Side-chain swaps in a nanobody against the PARN R3H domain

The starting design is a 125-residue nanobody modelled against the R3H domain of human poly(A)-specific ribonuclease PARN, with CDR2 lying along a target strand and CDR3 reaching a neighbouring helix. All structures and outcomes here come from computation, not from experiment.

Target: KKFIDQVVEKIEDLLQSEENKNLDLEPCTGFQRKLIYQTLSWKYPKGIHVETLETEKKERYIVISKVD

Starting nanobody: DVQLVESGGGLVQPGGSLRLSCAASGFTFSTYNMGWFRQAPGKEREFIGAINSNGNMTYYAISERGRFTISRDNSKNTLYLQMNSLRPEDTAVYYCAATRRPFSEDYGESYFDYWGQGTLVTVSS

Folding the sequences together gives this model.
């Protein structure tokens, strides 16, 4: 199963959940994050917010939030 | 003519807050990804973070989450930077910049086509 399809499934689960407001994705490679940016900007133009953060240890991770 | 004009800078005490604005004209703001940079005296310009054209994606360089928030209002052609819990080391000239390159966490200065002239933020007691 493609990496991006797994991410989309997790987002769909988030959107259906009444309880969860955020989804923290596992740390992933820069290429995987570029694919996420490209895919989600078009597939979810509204309804979610995608935030990429960098920790003190220079790890980058993506947090996806619901937006009303 | 393309213009980016920052405003909202000034003198603020440590622990204070400021909201910077970047007013855009002369191009279709809603089709550009936007970034904030800053340059402290004697230092190189530093990338703060970016927001994509419709505002649904943000990236923040190093641990500024919780202190700095980037937002935009495409109906007003305006980009914002909210800065909280300001420290003396945040003293710098703050610049907004615009690009059509795909949204990236690795934006460098050369990726940006248009730049504002900057607004000075001074954090001092």
């Amino acid at each position: 199963k493609k990496f991006i399809d797994q991410v989309v499934e997790k987002i769909e689960d988030l959107l259906q959940s009444e309880e969860n407001k955020n989804l923290d994705l596992e740390p992933c490679t820069g290429f995987q994050r570029k694919l996420i940016y490209q895919t989600l900007s078009w597939k979810y133009p509204k309804g979610i917010h995608v935030e990429t953060l960098e920790t003190e240890k220079k790890e980058r991770y993506i947090v996806i939030s619901k937006v009303d | 003519d393309v213009q980016l004009v920052e405003s909202g800078g000034g003198l603020v005490q440590p622990g204070g807050s400021l909201r910077l604005s970047c007013a855009a004209s002369g191009f279709t703001f809603s089709t550009y990804n936007m970034g904030w940079f800053r340059q402290a005296p004697g230092k190189e310009r530093e990338f703060i973070g970016a927001i994509n054209s419709n505002g649904n994606m943000t990236y923040y360089a190093i641990s500024e989450r919780g202190r700095f928030t980037i937002s935009r209002d495409n109906s007003k052609n305006t980009l914002y930077l909210q800065m909280n819990s300001l420290r003396p080391e945040d003293t710098a000239v703050y610049y907004c910049a615009a690009t059509r390159r795909p949204f990236s966490e690795d934006y460098g200065e050369s990726y940006f086509d248009y730049w504002g002239q900057g607004t000075l933020v001074t954090v001092s007691s």

Numbering is sequential along each chain, not by an antibody scheme. Binder N56, T58 and Y60 pair backbone to backbone with target V50 and T52, and binder M57 rests on target Y37, L40, S41 and V50. In CDR3, E105 and D106 meet target arginines. Each mutant is made from the parent, the best design so far, and compared with it.

The first mutant is N52T+E105P. Binder N52 grazes target S41, while E105 forms salt bridges with target R33 and R60 and a hydrogen bond with Y37. Introducing the pair lowers predicted affinity. No reliable pose emerges, so the cause is an inference: proline removes the charge and may also distort CDR3.

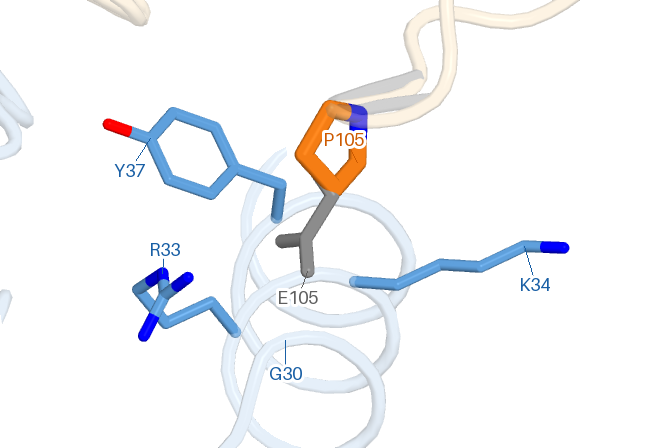
E105P is shown near target G30, R33, K34 and Y37, with the old binder overlaid on the new pose, the old side chain gray, the new one orange and target residues blue. Only one of the repeated predictions is pictured each time, with dashes for its possible hydrogen bonds; only those that persist from model to model count as bonds in the text.

N54G+E105F removes a binder side chain that brushes target S41 and P45, and puts a ring in place of the arginine-bound glutamate. This binder is predicted to underperform the parent by a wide margin. Its placement is uncertain, but phenylalanine cannot replace the salt bridges, which may explain the loss.

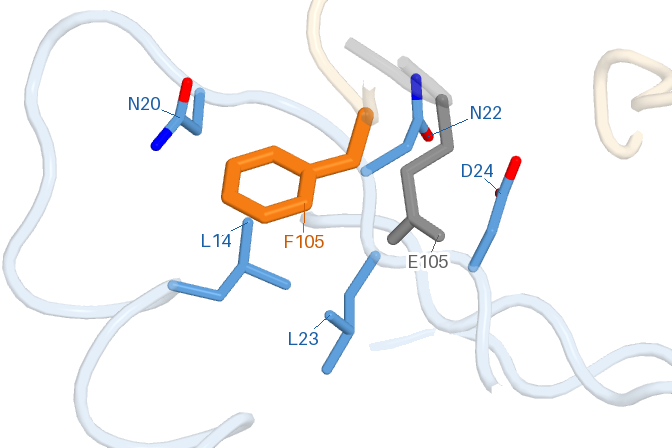
E105F is shown with target L14, N20, N22, L23 and D24, the old binder overlaid on the new pose.

Y32L+R101L+E105F combines the same glutamate swap with changes at two binder residues that have no steady hold on the target. Following these swaps, the target is expected to be bound far more weakly. New contacts cannot be assigned. The shared E105F is the likeliest cause, although it is not tested alone.

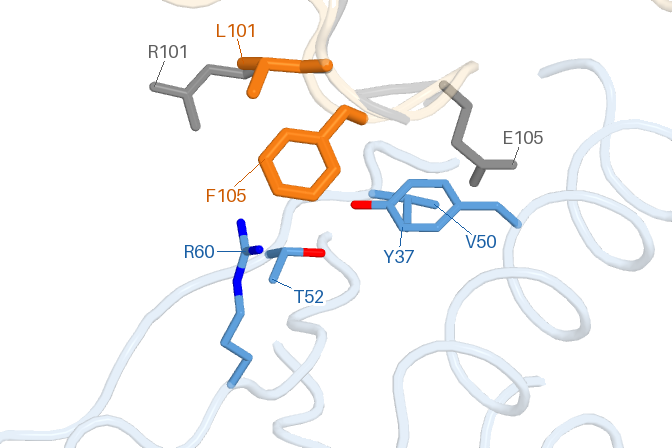
E105F and R101L are shown with target Y37, V50, T52 and R60, the old binder overlaid on the new pose.

N56M+T58Y+E105Q alters both loops. Besides pairing with the strand, binder N56 hydrogen-bonds to the target's Y44 backbone and T58 to target H49; E105 holds the two arginines. The predicted call is weaker binding, with no dependable pose. Glutamine keeps the shape of glutamate without its charge, though the bulkier CDR2 residues may also contribute.

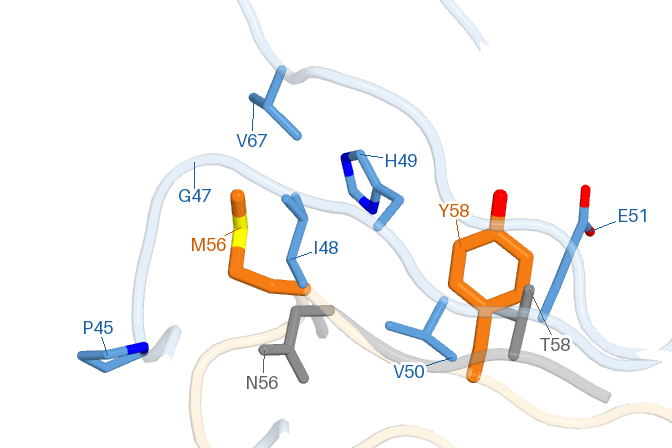
N56M and T58Y are shown with target P45, G47, I48, H49, V50, E51 and V67.

T58H+F103D+E105A replaces the binder residues touching target H49, Y37 and the arginine pair, respectively. Carrying these swaps, the nanobody is predicted to be a weaker binder than the parent. The geometry is unresolved, but an acid at 103 apparently does not make up for the combined changes.

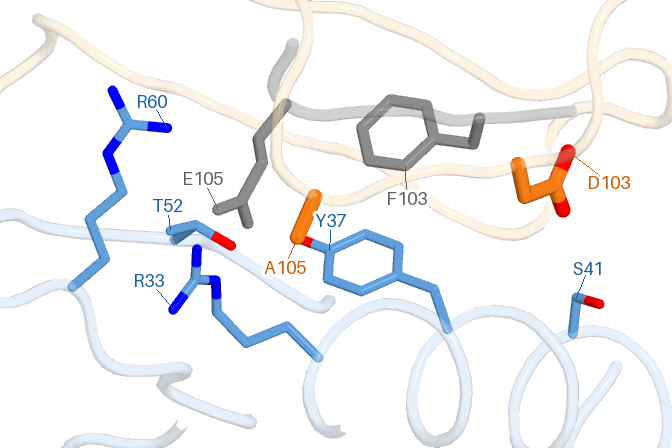
E105A and F103D are shown with target R33, Y37, S41, T52 and R60.

E105Q+D106Y exchanges two binder acids, both salt-bridged to target R60 and the first also to R33. This variant's computed binding falls far below the parent's. It has no trustworthy pose; plausibly, neutralizing both acids leaves the arginines without a partner. The starting design remains the parent.

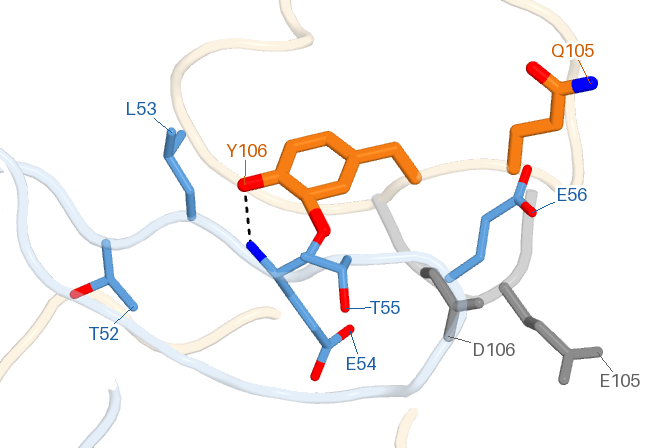
E105Q and D106Y are shown with target T52, L53, E54, T55 and E56, the old binder overlaid on the new pose.

T58I+E105D removes the hydroxyl that bonds to target H49 and shortens the acid that meets target R33 and R60. Introducing these swaps greatly increases predicted affinity, and the mutant becomes the parent. Binder I58 retains the strand pairing and still leans on H49. D105 keeps both salt bridges and the Y37 hydrogen bond, packs against target Y37 and T52, and adds a backbone hydrogen bond to R60. Elsewhere, binder N56 loses its bond to target Y44, and D106 its salt bridge. The shorter acid may seat CDR3 more snugly, but the two swaps' contributions cannot be separated.

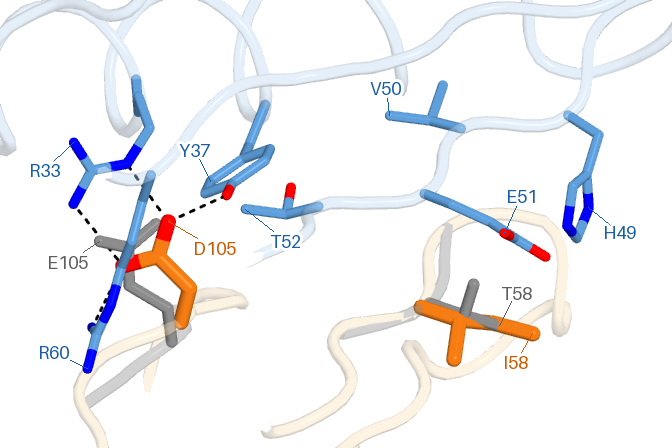
E105D and T58I are shown with target R33, Y37, H49, V50, E51, T52 and R60.

In N54G+M57F+S104D, the outgoing N54 skims target P45, M57 lies on target Y37, L40, S41 and V50, and S104 lightly touches target K34 and Y37. This binder is predicted to outbind the parent, and all three swaps are carried forward. G54 makes no lasting contact, F57 occupies the methionine's patch, and D104 gains a salt bridge with target K34. The added charge pair and a ring on a largely hydrophobic surface are both plausible contributors.

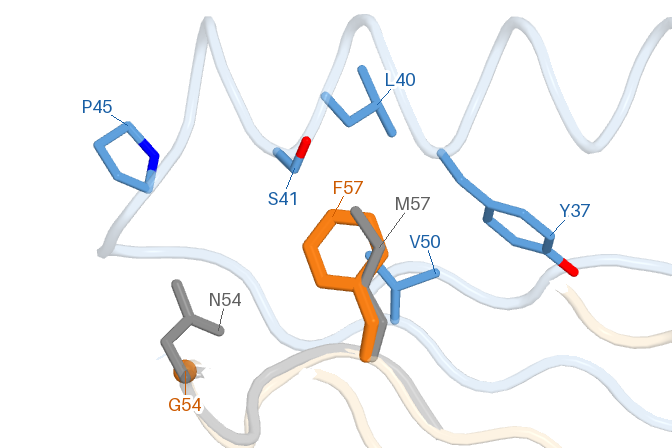
M57F and N54G are shown with target Y37, L40, S41, P45 and V50.

Y59Q+D104W+D105Q changes a binder tyrosine that now rests on target T52 and R60, along with the acids serving target K34, R33 and R60. Following these swaps, the target is expected to be bound much less well. The model settles on no clear pose, probably reflecting the loss of three salt bridges and the tyrosine's packing.

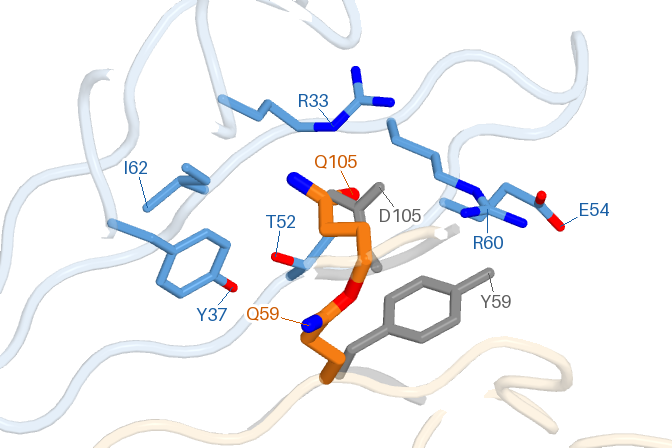
D105Q and Y59Q are shown with target R33, Y37, T52, E54, R60 and I62.

I58L moves a branch in the binder residue that leans on target H49 and pairs with V50 and T52. The predicted call is slightly better binding, making this the new parent. L58 keeps the backbone bonds but gives up the H49 contact, while binder D105 gains packing against target R33. These contacts do not clearly explain the small gain.

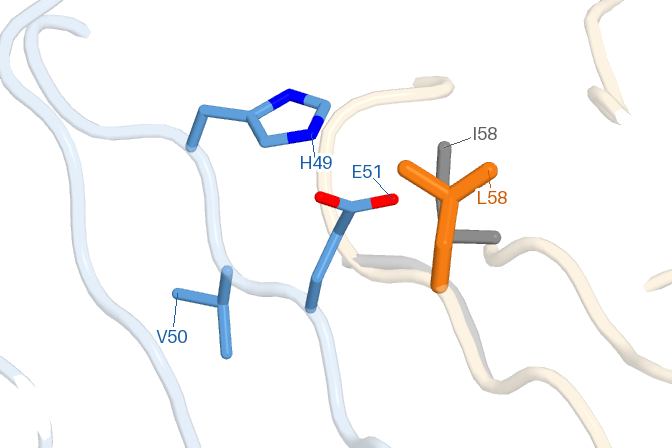
I58L is shown with target H49, V50 and E51.

N56L+F57T+D105L replaces an asparagine bonded to the backbone of target I48 and V50, the ring on the hydrophobic patch, and the acid between the arginines. Carrying these swaps, the nanobody is modelled as a far weaker binder. No pose is reliable, but lost charge and a smaller side chain at 57 could each be costly.

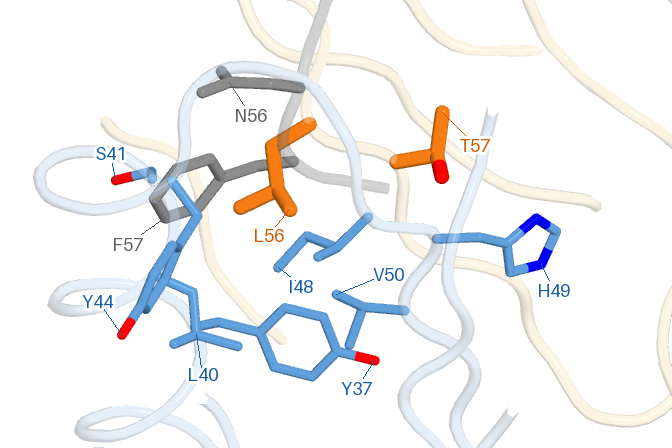
N56L and F57T are shown with target Y37, L40, S41, Y44, I48, H49 and V50, the old binder overlaid on the new pose.

L58H+D105W changes a strand-pairing binder residue and the aspartate contacting target R33, Y37, T52 and R60. The variant's predicted binding falls far short of the parent's. Its contacts are undetermined, though a bulky neutral indole seems ill suited to this basic site.

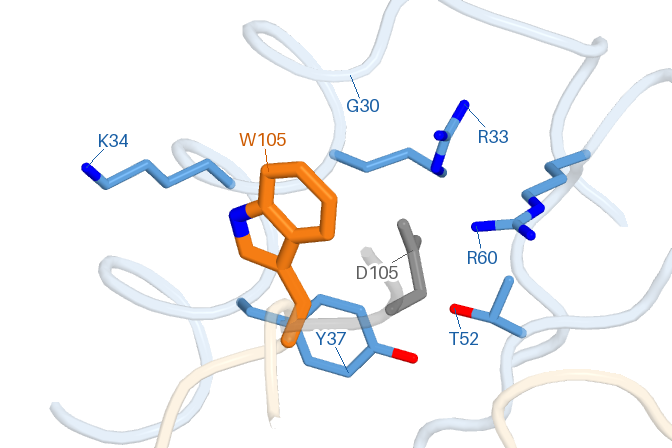
D105W is shown with target G30, R33, K34, Y37, T52 and R60.

F57M+D105F+Y111D restores methionine on the hydrophobic patch, replaces the arginine-bound aspartate, and adds an acid where the binder has no regular contact. Introducing them sharply reduces predicted affinity and leaves the pose in doubt. Because the starting design accommodates M57, the lost charge at 105 is the stronger suspect.

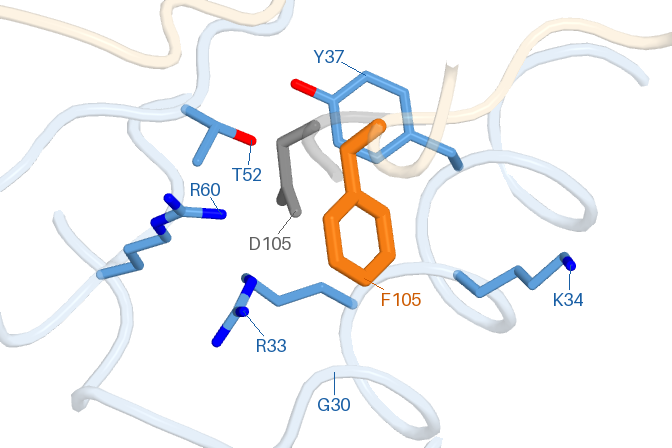
D105F is shown with target G30, R33, K34, Y37, T52 and R60.

N56W replaces the binder amide that hydrogen-bonds to the backbone of target I48. The binder with this swap is predicted to underperform the parent heavily. W56 rests against target P45 and still pairs with V50, but the I48 bond disappears. Binder L58 and R65 gain contacts with target H49 and Y61, while binder Y60 and D105 lose packing on target E51 and R33. The position appears to need a compact polar group that can reach the target backbone.

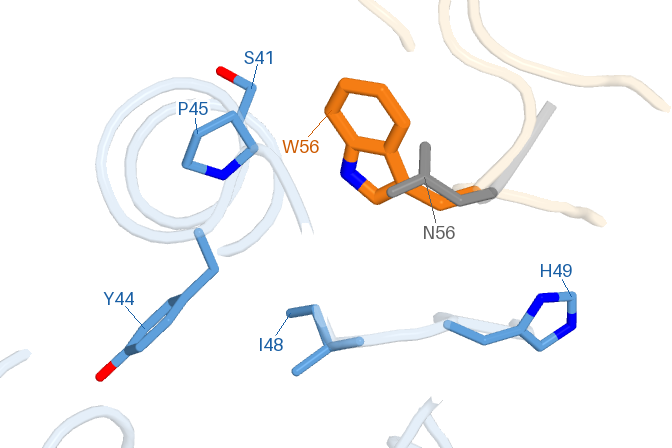
N56W is shown with target S41, Y44, P45, I48 and H49.

The best design carries N54G+M57F+T58L+S104D+E105D relative to the start. Its interface is confidently modelled, and its predicted binding is far better than the starting design's.

Final nanobody: DVQLVESGGGLVQPGGSLRLSCAASGFTFSTYNMGWFRQAPGKEREFIGAINSGGNFLYYAISERGRFTISRDNSKNTLYLQMNSLRPEDTAVYYCAATRRPFDDDYGESYFDYWGQGTLVTVSS

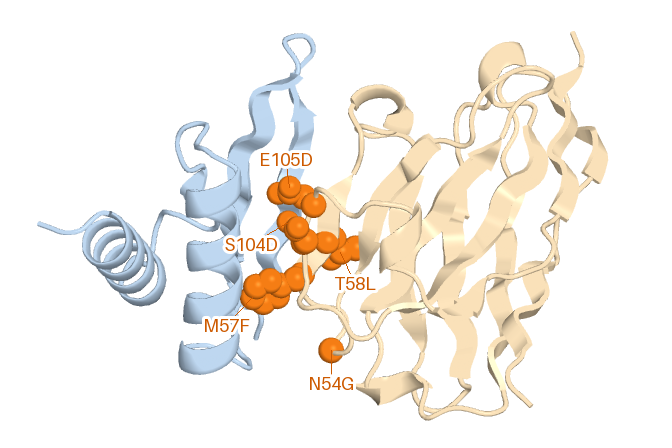
The whole final complex is shown with the target pale blue, the binder pale orange and the side chains that differ from the start as orange spheres.

The predictions favor a binder whose backbone at 56, 58 and 60 pairs with target V50 and T52. Along this stretch they prefer asparagine at 56 and an aliphatic residue at 58, with leucine slightly ahead of isoleucine. A large hydrophobic residue at 57 covers the patch around target Y37 and L40, supported by binder Y59 on target T52 and R60 and binder F103 on target Y37. In CDR3 they favor aspartate at 105 for target R33 and R60 and at 104 for target K34, although each arrives alongside other swaps. They argue against tryptophan at 56 and against an uncharged residue at 105: every mutant lacking that acid is predicted to bind worse, whatever swaps accompany it.